# Fitting a Nanobody to an Acidic, Helical Surface

How do you grip a surface full of carboxylates? Charged groups are comfortable in water, so a binder that covers them has to offer something in return, while also finding the scraps of nonpolar surface in between. That is the problem posed by our target, a DUF4364 family protein from a Thermoplasmatales archaeon.

Target sequence: MGVKLINSRRSELEILADILSKSVDGAKKTEILYQVNLSYIQLRNYLSFLIDKGLIEKETDREGKTLYRTSEKGSELLEKLNEVISLLD

Starting nanobody: QVQLVESGGGLVQAGGSLRLSCAASRRPPGVAVTAWFRQAPGKEREFVAKIQWLGGTTTYGDSVKGRFTISRDNAEYLVYLQMDSLKPEDTAVYYCAANLLVRPGNRPSDFDYWGQGTQVTVSS

Predicted structure:
Amino acid sequence: MGVKLINSRRSELEILADILSKSVDGAKKTEILYQVNLSYIQLRNYLSFLIDKGLIEKETDREGKTLYRTSEKGSELLEKLNEVISLLD
Amino acid sequence: QVQLVESGGGLVQAGGSLRLSCAASRRPPGVAVTAWFRQAPGKEREFVAKIQWLGGTTTYGDSVKGRFTISRDNAEYLVYLQMDSLKPEDTAVYYCAANLLVRPGNRPSDFDYWGQGTQVTVSS
């Protein structure tokens, strides 16, 4: 995110927003891992949470590969997080 | 799936003005930040300006500050770059770039979506 809250570490909300933004067009797990700079364990935990809350959906492309795509609910959350960030600038 | 299309480039004499436009696709989630970069032949892409859609916060590169103005039209989903007092050194391909999330930084690697570019040529 463009703003760090109180400390220098990324907040969980910043990480969720980053995953949502990178997954709008559908993303492979490895693309999210690299682009969001997560460990495998972090990614597993965040994706499980996002899927459980209906913020990301799993789908299969024409080649049979799993893609993770930001849902309509996930897009709404991302827009609200940007609203929060804009107030902290 | 975010698509960005630049327009308004062309040939102009030094001291003149041009206005570039960047159109973004109109689908959720909306673009959070739009930026302009430029690339002259043989050089790396240079940050020109950016605007946050919410609140309208703007940032400018040092080489264009005071001469260029970035603005937005929320209704038409357009971002403009007004370029005044143009110099031959402003000659470049100008690119629109965007993110769906506000991020720090003004490097090309900080932006996820890119247009195809529009040529601006400033003659002496």

Every structure and binding outcome we discuss is a computational prediction, not a measured result. Numbering runs sequentially along each chain, with no antibody scheme. Each trial edits the nanobody and is compared with the baseline, the best design so far.

## CDR3 and the helical face

We begin with Arg103Trp, and it ranks far worse. In the baseline, Arg103 forms a salt bridge with the target's Asp18 and a hydrogen bond to Ser21, despite the like charge of Lys22 nearby. With tryptophan, the model finds no convincing pose. A bulky, neutral ring is presumably a poor substitute for a flexible cation here.

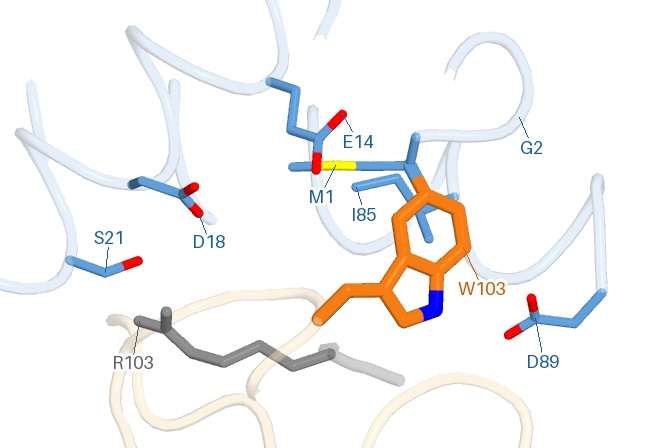
Arg103Trp near target Glu14, Asp18 and Ser21, with the old side chain gray, the new one orange and target residues blue. Here and below, any dashes link polar atoms that lie close in one sampled model; a bond that most other predictions lack is treated as absent in the text.

With Tyr113Asn, predicted affinity is far lower. Tyr113 hydrogen-bonds to Asp25 in a target loop. Asparagine can donate hydrogen bonds too, but may be too short to reach, and the docking becomes uncertain.

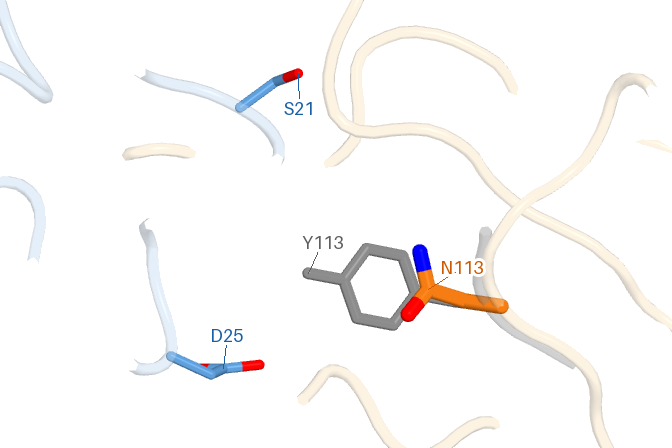
Tyr113Asn beside target Ser21 and Asp25.

Val102Lys ranks far worse. The valine rests against the target's Ile85, while its backbone hydrogen-bonds to Gly2 and Asn82. Lysine yields no reliable pose, which suggests that even an acidic target has spots where a charge is unwelcome.

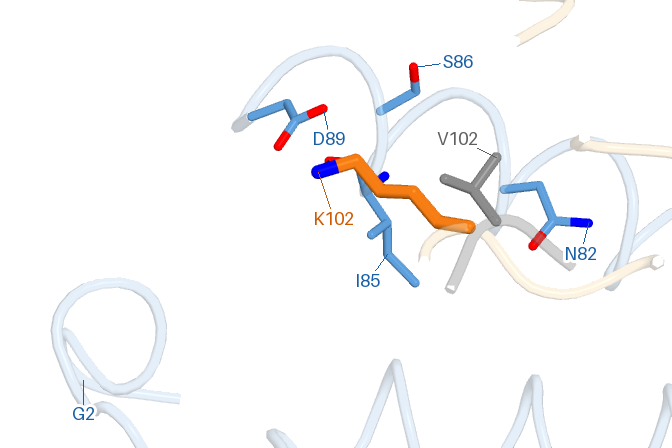
Val102Lys with target Gly2, Asn82 and Ile85.

## CDR2 and the neighboring CDR3 loop

Now take Leu54Val together with Pro104Gly: the pair ranks better. In CDR2, Leu54 lies against the target's Asn82 and Glu83, whereas the shorter valine meets Glu83 and Ser86. In CDR3, Pro104 touches the target's Gly2, and glycine has no lasting contact.

Elsewhere, Val102 gains packing against Asn82, but Leu101 leaves the target's Leu78, and the hydrogen bonds from Gln1 to Asp25 and from Arg103 to Ser21 disappear. The loops may be settling differently, though we cannot credit either edit alone. Both enter the baseline.

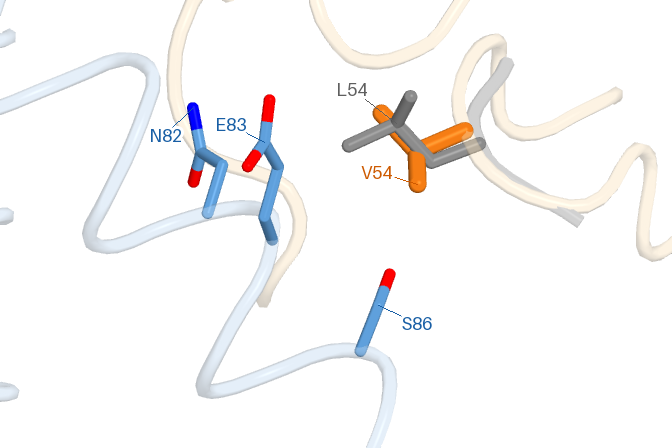
Leu54Val with target Asn82, Glu83 and Ser86.

Leu100Val gives far lower predicted affinity. Leu100 packs against the target's Val24, and its backbone hydrogen-bonds to Asn82. Valine is only one carbon smaller, yet the complex no longer takes a dependable shape. Leucine's reach probably matters.

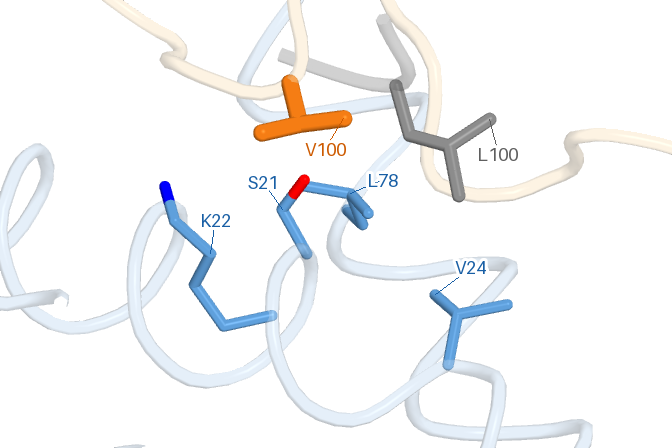
Leu100Val among target Ser21, Val24 and Leu78.

Combining Leu100Pro with Asp112Arg ranks far worse. Proline keeps the Val24 contact and the Asn82 bond, and also touches Ser21. At position 112, a salt bridge to the target's Lys22 is exchanged for one to Asp25. Locally that looks reasonable, but CDR1 suffers: Pro29 loses Val24 and Leu78, and Gly30 loses its backbone bond to Glu79. The cost may lie there, whichever edit causes it.

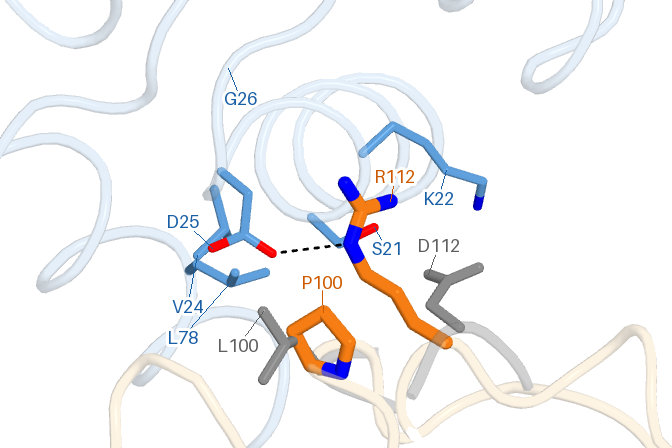
Leu100Pro and Asp112Arg near target Lys22, Val24 and Asp25.

For Asn99His with Leu101Pro, predicted affinity is far lower. Asn99 only grazes the target's Lys22, while Leu101 covers Ala17 and Asp18. The edited design has no trustworthy pose. Proline could distort the loop, or histidine could crowd it, and this trial cannot separate the two.

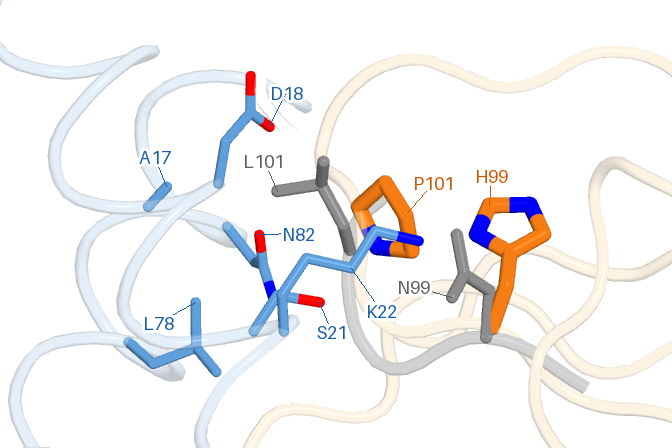
Leu101Pro and Asn99His with target Ala17, Asp18 and Lys22.

## CDR2 and the target's C-terminal end

Val54Arg ranks far worse. Arginine keeps the packing on Glu83 and adds a salt bridge to it, but gives up Ser86. Meanwhile, Leu101 picks up the target's Ser21 and Arg103 packs against Glu14. These contacts do not explain so large a drop, although a compact side chain may simply fit better.

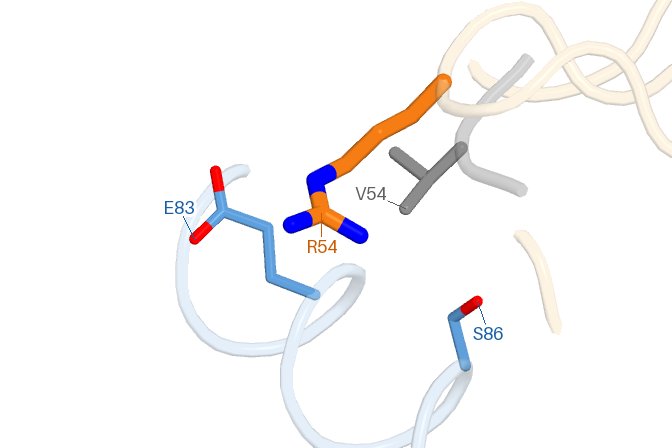
Val54Arg beside target Glu83 and Ser86.

With Gln52Arg, predicted affinity is higher. In this baseline, Gln52 hardly reaches the target's Ser86 and Asp89. Arginine lies against Asp89 and forms a salt bridge with it, so extra length and positive charge seem to turn a marginal contact into a useful one. We carry Arg52 forward.

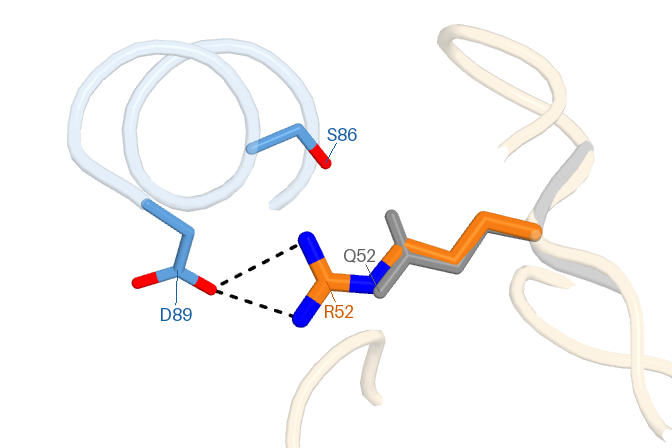
Gln52Arg with target Ser86 and Asp89.

## CDR1 and CDR3 across the helices

Pro29Ser with Val54Ser ranks far worse. Pro29 nestles among the target's Val24, Ser75, Leu78 and Glu79, and Val54 rests on Glu83. With two serines, the model cannot place the nanobody with confidence. Both edits remove nonpolar surface, so either could be responsible.

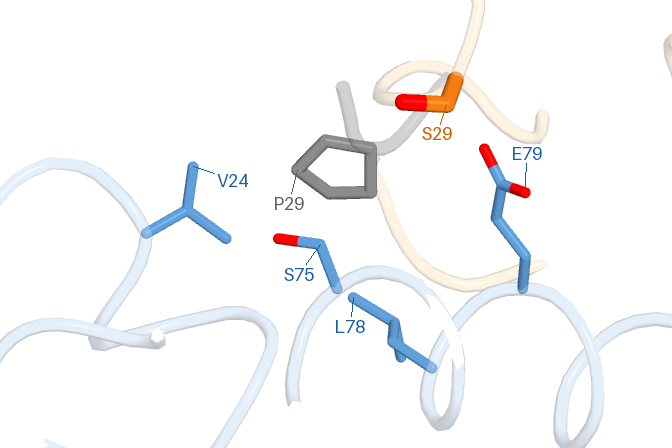
Pro29Ser with target Val24, Ser75, Leu78 and Glu79.

Arg103Lys leaves predicted affinity about the same. Notice that Arg103 has changed partners since the start: it now bridges the target's Glu14 and Asp89 and packs on Ile85. Lysine keeps only the Glu14 salt bridge. Set beside the tryptophan result, this suggests that charge matters more than arginine's particular shape. The baseline keeps arginine.

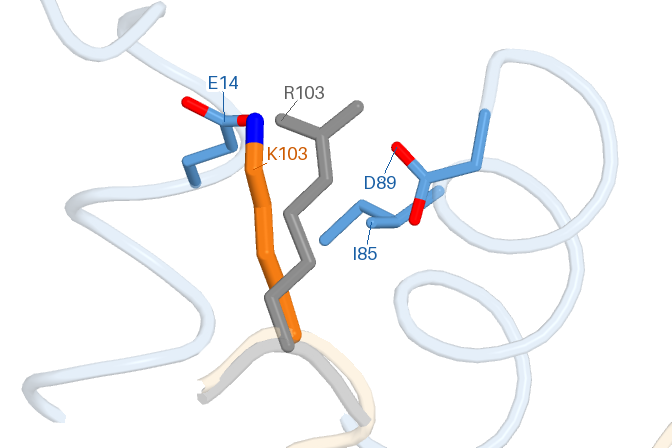
Arg103Lys with target Glu14, Ile85 and Asp89.

Asn99Trp ranks far worse. Where asparagine just brushes Lys22, tryptophan packs against both Ser21 and Lys22 of the target. The added contact leaves the result unexplained, though a large ring might strain the loop.

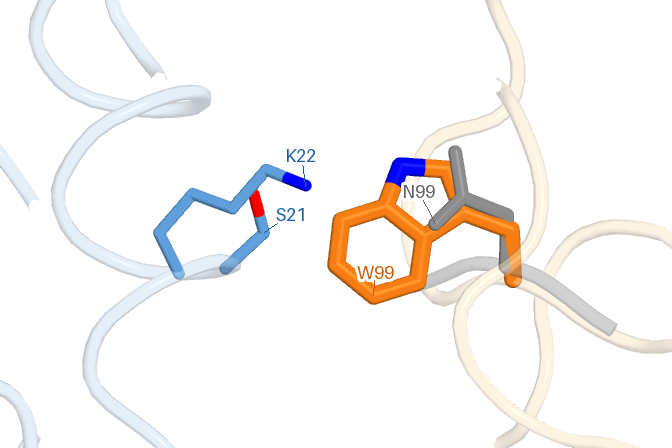
Asn99Trp beside target Ser21 and Lys22.

For Pro29Ser on its own, predicted affinity is far lower. Serine holds none of proline's contacts steadily, and the backbone bond from Gly30 to the target's Glu79 goes too. Proline probably both fills a nonpolar patch and stiffens CDR1. This edit alone could account for the double-serine result, so the effect of Val54Ser remains unknown.

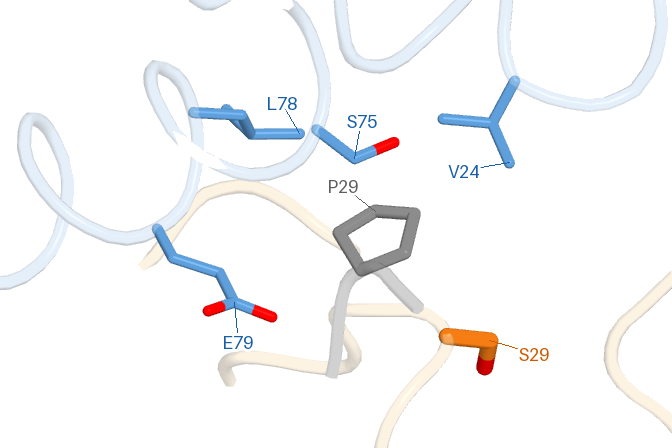
Pro29Ser among target Val24, Ser75, Leu78 and Glu79.

Leu101Phe ranks better. Leucine covers the target's Ala17 and Asp18. Phenylalanine keeps both and extends to Glu14 and Ile85, touching both helical stretches of the site. Alanine's small side chain plausibly leaves room for a broad, flat ring. Phe101 joins the baseline.

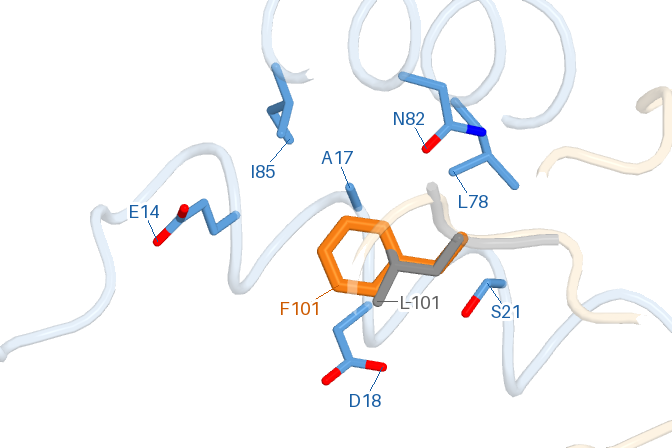
Leu101Phe with target Glu14, Ala17, Asp18 and Ile85.

Pair Gly30Asn with Tyr113Trp, and predicted affinity is far lower. Tryptophan preserves tyrosine's hydrogen bond and packing with the target's Asp25. Asn30, however, scarcely touches Glu79, where glycine makes a backbone bond. Pro29 also loses Val24 and Ser75, and Gln1 loses the backbone bond to Asp25 that it has in this baseline. CDR1 appears displaced, but either edit could be the cause.

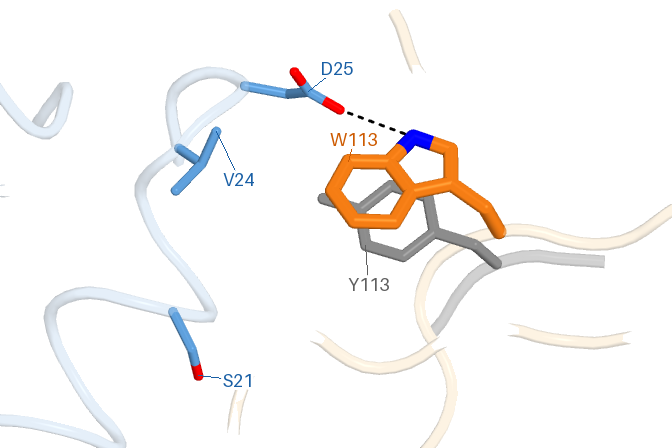
Tyr113Trp near target Ser21, Val24 and Asp25.

Leu100Asp with Arg103Met ranks far worse. Leu100 packs on the target's Ser21 and Val24, and Arg103 pairs with Glu14 and Asp89. Afterward, no credible pose emerges. Adding a carboxylate at a nonpolar contact and removing a cation among acids could each be costly.

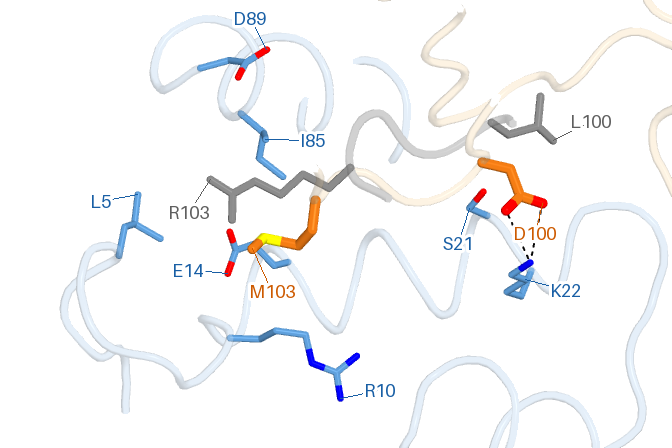
Arg103Met and Leu100Asp with target Glu14, Ser21, Ile85 and Asp89.

## The interface as a whole

The best design carries Gln52Arg, Leu54Val, Leu101Phe and Pro104Gly. It ranks far better than the start, and its modelled interface is confident.

Its sequence: QVQLVESGGGLVQAGGSLRLSCAASRRPPGVAVTAWFRQAPGKEREFVAKIRWVGGTTTYGDSVKGRFTISRDNAEYLVYLQMDSLKPEDTAVYYCAANLFVRGGNRPSDFDYWGQGTQVTVSS

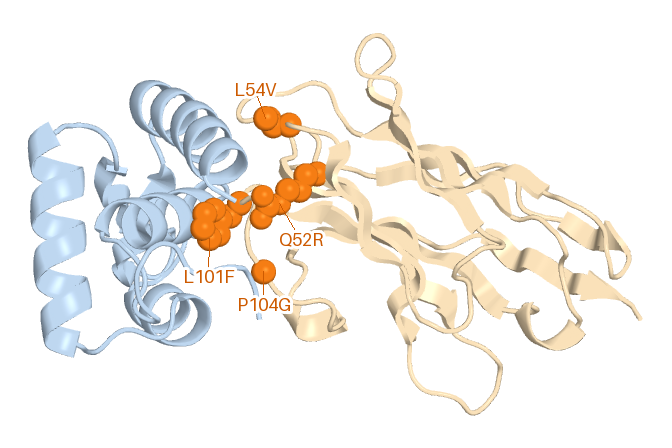
The final complex, with the target pale blue, the nanobody pale orange and side chains that differ from the start as orange spheres.

So what does this target want? The predictions favor a nonpolar core in CDR3: leucine at 100 against the target's Val24, an aromatic ring at 101 over Ala17 and Ile85, and valine at 102, with the backbones of 100 and 102 bonded to Asn82. In CDR1, they favor Pro29 against Val24 and Leu78, with Gly30 bonded to Glu79.

Around that core, they favor well-placed polar partners: arginine at 52 for Asp89, arginine or lysine at 103 for Glu14, and tyrosine at 113 for Asp25. Asp112, paired with the target's Lys22, stays in the best design, as do the compact Val54 and Gly104, although the contribution of each is never isolated.

The predictions argue against bulk at 99, valine at 100, serine at 29, asparagine at 113 and losing the charge at 103. They also argue against adding cations indiscriminately: lysine at 102 and arginine at 54 both rank far worse, however acidic the surface looks.